Engineer: Which surface of the target does the binder cover?

Analyst: A patch of β-strands and neighbouring helices on a bifunctional hydroxymethylpyrimidine kinase/phosphomethylpyrimidine kinase from Eubacteriales, possibly just one domain of it. The strands offer aromatic side chains and backbone groups, while the helices add charged and polar residues. All structures and changes in binding here come from computation, with nothing measured at the bench.

Engineer: This is the target sequence: MVTPNLTEALILIGENLNNTNLNESNLVNIAKQVSNLGPSKVVITGIKIKDYIYNLSFDKNLDEAYFTSSPFNNISYSGTGDIFTSILTGMILNGHSLKNSVIKANNFISNVISYTSKFDTDRNDGVMFEMFLNELTN

The starting binder is this nanobody: EVQLVESGGGLVQPGGSLRLSCVGSGRGDSYEFMGWYRQAPGQEPEFLARIYPADLLIYADSVKGRFTISRDLAKSTVYLQMDYLKPEDTAVYYCNAQLRGEVPEAWGQGTQVTVSS

Modelled complex:
Amino acid sequence: MVTPNLTEALILIGENLNNTNLNESNLVNIAKQVSNLGPSKVVITGIKIKDYIYNLSFDKNLDEAYFTSSPFNNISYSGTGDIFTSILTGMILNGHSLKNSVIKANNFISNVISYTSKFDTDRNDGVMFEMFLNELTN
Amino acid sequence: EVQLVESGGGLVQPGGSLRLSCVGSGRGDSYEFMGWYRQAPGQEPEFLARIYPADLLIYADSVKGRFTISRDLAKSTVYLQMDYLKPEDTAVYYCNAQLRGEVPEAWGQGTQVTVSS
Repeated sequence: MVTPNLTEALILIGENLNNTNLNESNLVNIAKQVSNLGPSKVVITGIKIKDYIYNLSFDKNLDEAYFTSSPFNNISYSGTGDIFTSILTGMILNGHSLKNSVIKANNFISNVISYTSKFDTDRNDGVMFEMFLNELTN
Repeated sequence: EVQLVESGGGLVQPGGSLRLSCVGSGRGDSYEFMGWYRQAPGQEPEFLARIYPADLLIYADSVKGRFTISRDLAKSTVYLQMDYLKPEDTAVYYCNAQLRGEVPEAWGQGTQVTVSS
């Protein structure tokens, strides 16, 4: 499983960052091309479309593409990408589908960011994720 | 629980058009997606189209160019415009939707579409 951002995904498949039309059909095709490099499971992160940030997941074995979204709010905390990838990997190893794993991981990160933002914490200190670990075992 | 109600099915001649509607009980902005599937007797359900926030649209190859998904957020309604209908489009058409952050998907009871001369 690989979890590149959009820029990294384009580099992996040899595409030019400046001239790609990023509509839904092209995004799914990018994920398929990344999967053709080897990994059966691909999650392209950080896709900005209007007021939303999307993650696009593709499972080659199911031929299934799925988008998850969150509203764009300009809040960014250090380490959220690593935590997101760790949740996905843990859920996949425990037999959960890629689709369900990205739904839960996105929701977990969203909740942790919302909670952390209430405490006027320096964004570079990371997120207060330990309080939400129970969400991952259910 | 989200409830979905489809309408607009019926009998149509080959080459004709129909517009399906599906009203959801949740707020229009609470959905991760709304979409359409169909199922002919003895067949597995077939994905047709899905609409995500910011009007990101996904179509199955089998209906691309003939079917158009759209929505009205204020009415919590998704539409499926079906053009150039063929007898093989005969099926029960189901609306489905997913609330953001939730794994379970909601399904309507279905509406029958019959394409016959």

Numbering runs sequentially along each chain, with no antibody scheme. What happens with Y52M in the binder?

Analyst: Binder Y52, in CDR2, lies against target F67 and hydrogen bonds to its backbone. With methionine, predicted affinity decreases, so the starting sequence remains the working design. The variant has no reliable pose from which to read contacts. Methionine is hydrophobic but lacks both the flat ring and the hydroxyl, and either could matter.

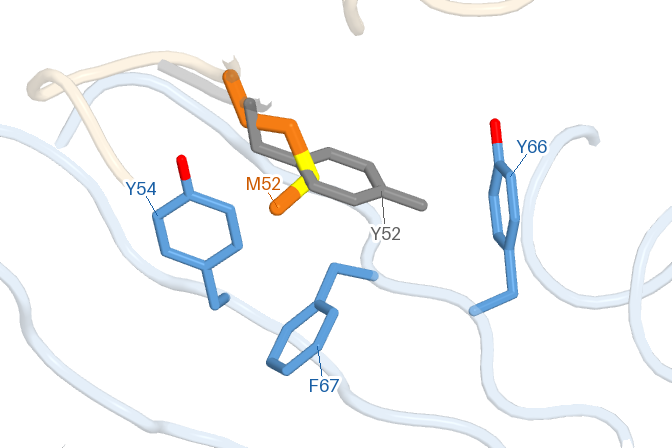
Binder Y52M near target Y54, Y66 and F67, with the old side chain gray, the new one orange and target residues blue. In every panel, a dashed line is a polar contact in that particular model; the text counts only contacts that most of the models share.

Engineer: And Y52N, putting a polar group there?

Analyst: It replaces the same ring against target F67, and the variant ranks far lower. Its placement is uncertain too. Asparagine can hydrogen bond, but it is probably too short to do so where tyrosine does, and offers little surface for packing.

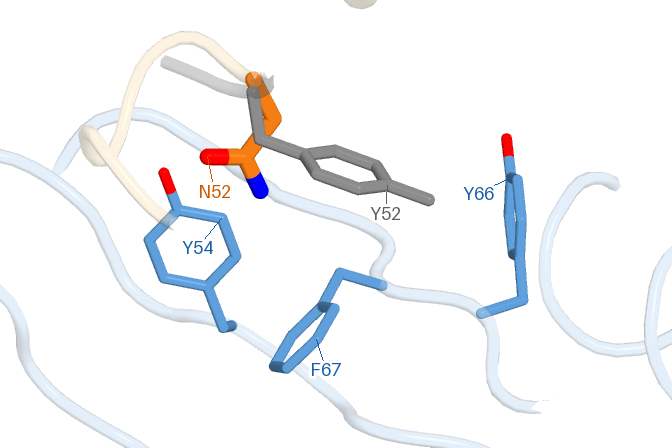
Binder Y52N, laid onto the earlier design's pose, near target Y54, Y66 and F67.

Engineer: What about the longer, charged option, Y52E?

Analyst: Giving up tyrosine's contacts with target F67 for glutamate is predicted to be severely damaging, and no dependable pose emerges. A carboxylate would likely pay a high price for shedding water beside an aromatic side chain.

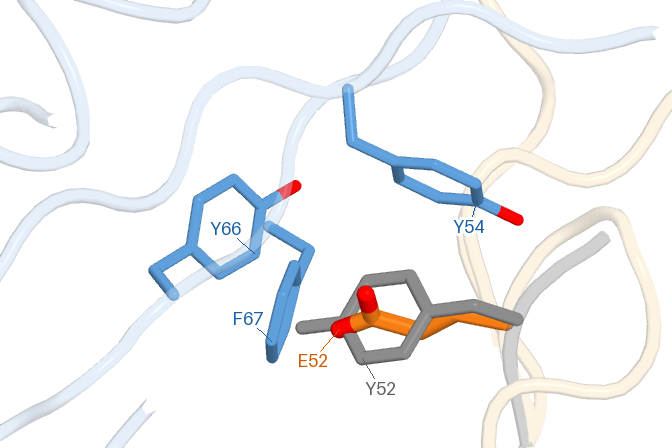
Binder Y52E, laid onto the earlier design's pose, near target Y54, Y66 and F67.

Engineer: Does Y52T behave differently, since it keeps a hydroxyl?

Analyst: Threonine, in place of the tyrosine on target F67, comes out behind in the prediction, though less so than asparagine or glutamate. Its pose is unresolved, and its hydroxyl has much less reach. Together these variants suggest that the position needs tyrosine's shape and bonding, and that retaining some nonpolar character softens the loss. Y52 stays.

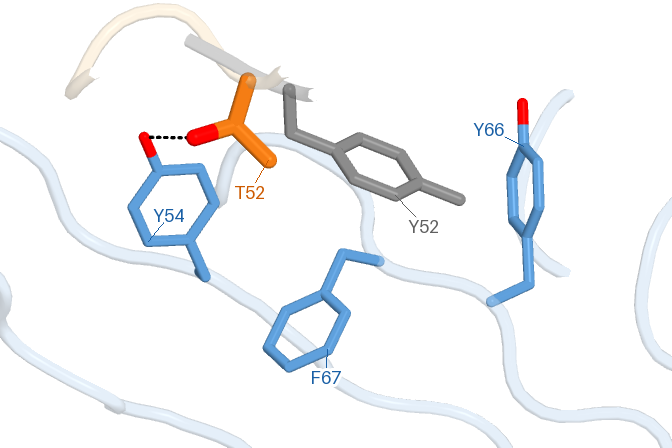
Binder Y52T near target Y54, Y66 and F67.

Engineer: What does L57N do, further along CDR2?

Analyst: Binder L57 only grazes target E24. The change is predicted to be tolerated, with no real gain, so it is not carried forward. Asparagine makes the same marginal contact, suggesting that this side chain contributes little.

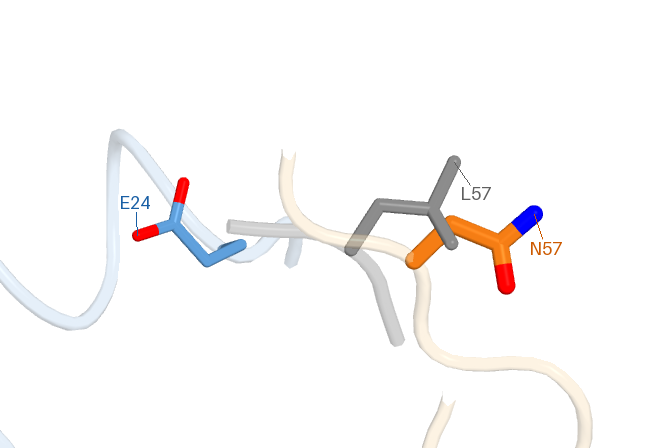
Binder L57N beside target E24.

Engineer: How does E32D fare in CDR1?

Analyst: Binder E32 rests on target T68 and S69, hydrogen bonding to both the side chain and backbone of S69. The aspartate variant ranks lower and cannot be placed with confidence. The charge is the same, so the likely issue is reach: one methylene less may leave the carboxylate short of S69.

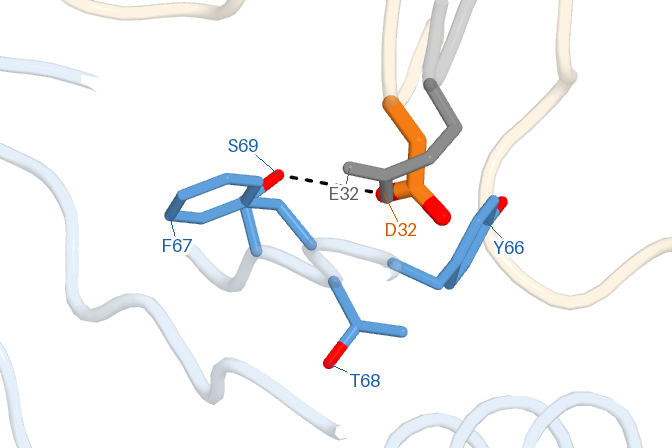
Binder E32D near target Y66, F67, T68 and S69.

Engineer: And R50N?

Analyst: Binder R50, in CDR2, sits close to target K99, one positive charge near another. Predicted affinity decreases with asparagine, and the binding geometry becomes uncertain. The starting contacts don't explain this, since removing the repulsion might be expected to help. Arginine's long side chain may provide something that outweighs it.

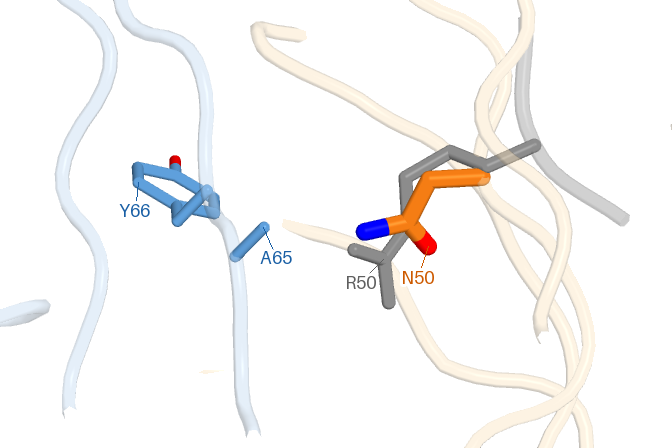
Binder R50N near target A65 and Y66.

Engineer: What about L56Q?

Analyst: Binder L56, also in CDR2, nestles among target E24, I49, Y54 and F67. Glutamine is predicted to be damaging, and yields no trustworthy pose. The site is largely hydrophobic, so an amide probably fits it less well than leucine's branched hydrocarbon.

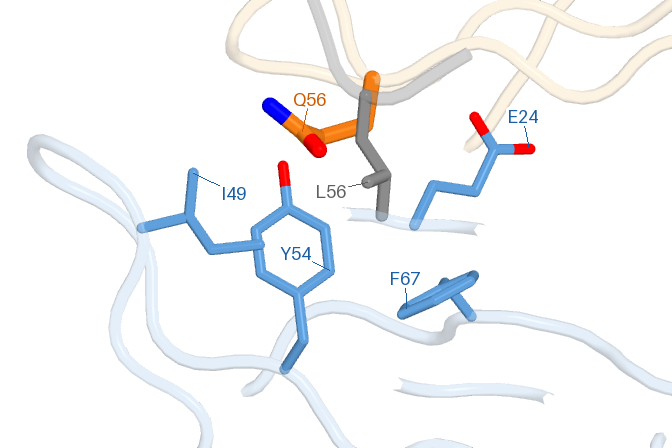
Binder L56Q among target E24, I49, Y54 and F67.

Engineer: Back at the neighbouring position, what does L57T do?

Analyst: It replaces the leucine that brushes target E24, and the variant ranks about level with the working design, which stays as it is. Threonine also just skims E24. Position 57 seems indifferent to either polar replacement, presumably because it lies at the rim of the interface.

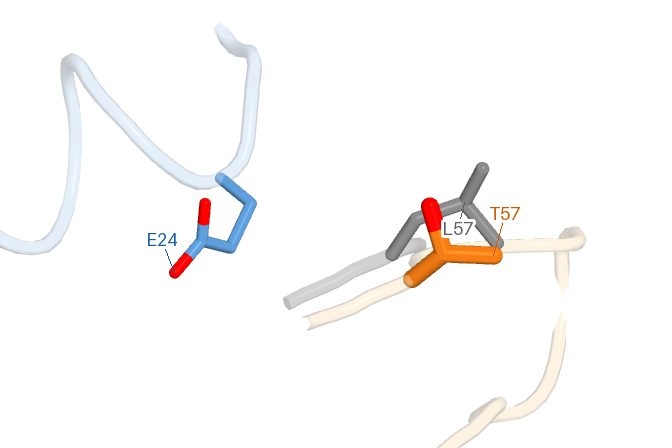
Binder L57T beside target E24.

Engineer: And I58P?

Analyst: Binder I58 packs against target E24 and F67. With proline, predicted affinity increases sharply, and this variant becomes the working design. P58 keeps the contact with E24 but leaves F67, and other contacts shift. Binder R50 now leans on target Y66, and binder A54 moves from target K50 to I49 and Y54. Hydrogen bonds are lost between the binder's P53 backbone and target Y54, and between binder Q98 and target Y66.

Engineer: How can it gain while losing hydrogen bonds?

Analyst: Proline is compact and restricts the backbone, so it may let CDR2 settle more snugly onto the target's strands. That is an inference, but the benefit seems to lie in how the neighbours fit.

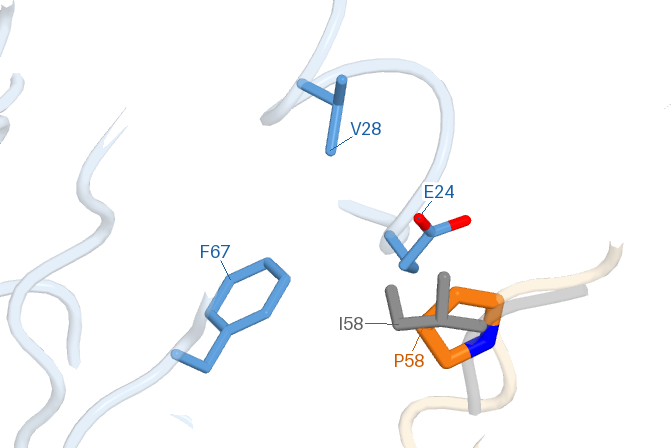
Binder I58P near target E24, V28 and F67.

Engineer: What does S30R do on that background?

Analyst: Binder S30, in CDR1, has no persistent contact with the target. The change is predicted to be advantageous and joins I58P in the working design. R30 has no lasting contact either, so the contacts leave the gain unexplained. An effect on loop shape or longer-range electrostatics is possible.

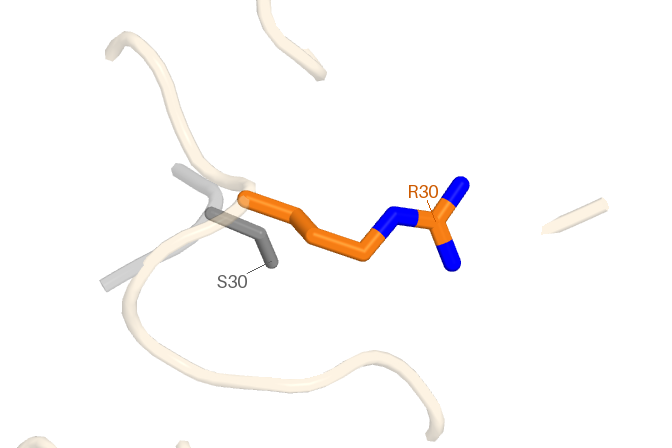
Binder S30R, with no target residue close enough to be drawn.

Engineer: What about L56K, given the acidic residue nearby?

Analyst: In the working design, binder L56 still touches target E24, I49, Y54 and F67. Lysine comes out far behind in the prediction, with no credible pose. Any attraction to E24 is probably outweighed by putting a charge among nonpolar side chains. As with glutamine, the site appears to resist polarity, and L56 stays.

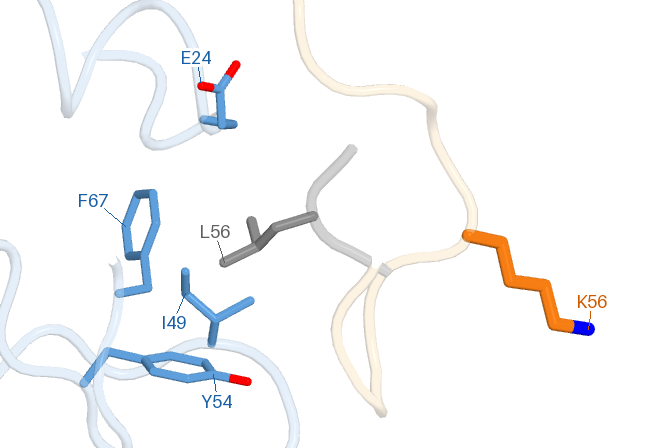
Binder L56K, laid onto the earlier design's pose, among target E24, I49, Y54 and F67.

Engineer: Moving to CDR3, how does G101L fare?

Analyst: Binder G101 hydrogen bonds through its backbone to target N107. Predicted affinity decreases steeply with leucine, so glycine is kept. L101 packs against target N106 and N107, but the backbone bond is gone. Glycine probably permits a close approach or a loop conformation that leucine cannot, and the added packing doesn't compensate.

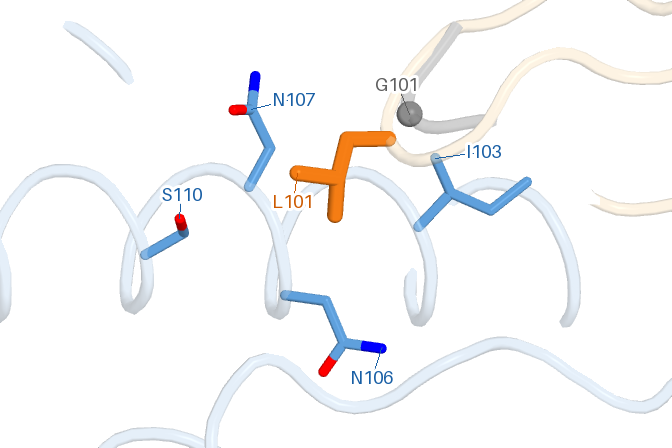
Binder G101L near target I103, N106, N107 and S110.

Engineer: And Q98Y in the same loop?

Analyst: In the working design, binder Q98 hydrogen bonds to target K99. The tyrosine variant ranks much lower and is set aside. Without a reliable pose the cause is uncertain, but a large rigid ring may crowd a spot where the flexible amide can reach the lysine.

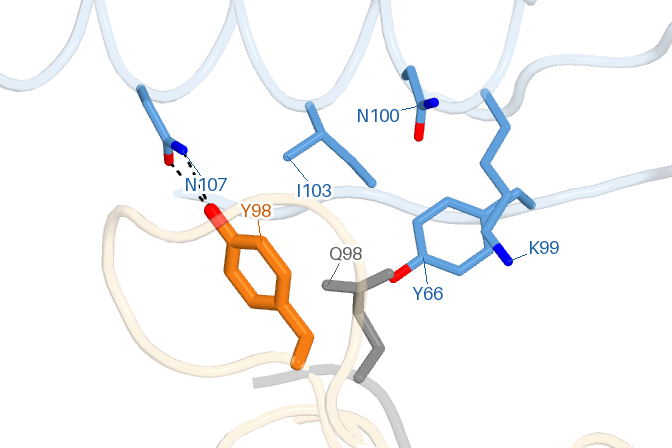
Binder Q98Y near target Y66, K99, N100, I103 and N107.

Engineer: What happens with P58F?

Analyst: Binder P58 rests against target E24. Phenylalanine is predicted to be very damaging, so proline stays. F58 touches both E24 and target V28, and contacts from the start return: binder P53, A54 and Q98 with target Y54, K50 and Y66, respectively. Meanwhile binder R50 comes off target Y66, binder Y52 loses its bond to the backbone of target F67, and binder D55 loses its salt bridge to target K50. As isoleucine also trails proline, a bulkier, less constrained residue here probably seats CDR2 less favorably.

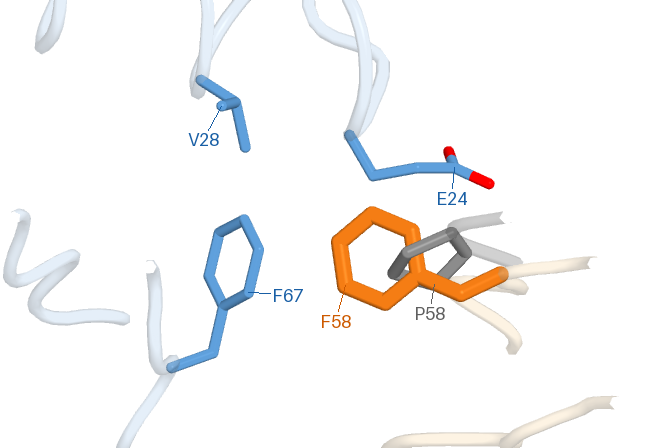
Binder P58F near target E24, V28 and F67.

Engineer: Which design is best overall?

Analyst: The one carrying S30R+I58P, which ranks far higher than the start and has a confidently predicted interface. Its sequence is: EVQLVESGGGLVQPGGSLRLSCVGSGRGDRYEFMGWYRQAPGQEPEFLARIYPADLLPYADSVKGRFTISRDLAKSTVYLQMDYLKPEDTAVYYCNAQLRGEVPEAWGQGTQVTVSS

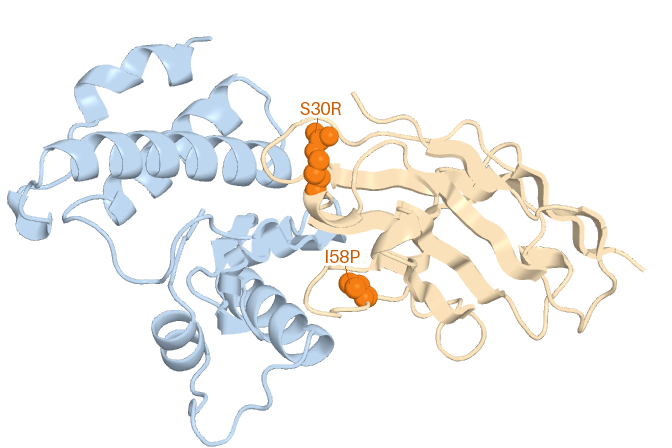
The whole final complex, with the target pale blue, the binder pale orange and side chains that differ from the start as orange spheres.

Engineer: So what does this target want from a binder?

Analyst: On the strands, the predictions favor tyrosine at binder position 52, packing on target F67 and bonding to its backbone, and leucine at 56, filling the site around target I49, Y54 and F67. They favor glutamate's reach at 32 for target S69, and arginine at 50, which in the final model lies on target Y66 and bonds to the backbone of A65. Proline is preferred at 58, apparently for how it seats the loop.

On the helices, they favor glutamine at binder position 98 for target K99, and glycine at 101 for target N107. Binder V103 packs on target N100, I103 and K104, and binder E105 and D55 form salt bridges with target K99 and K50, though these positions are untested. Arginine at binder position 30 helps for unclear reasons, and 57 tolerates small polar residues.

The predictions argue against losing the tyrosine at binder position 52, shortening 32 or 50, putting polarity or charge at 56, and adding bulk at 58, 98 or 101, even where it brings extra contact.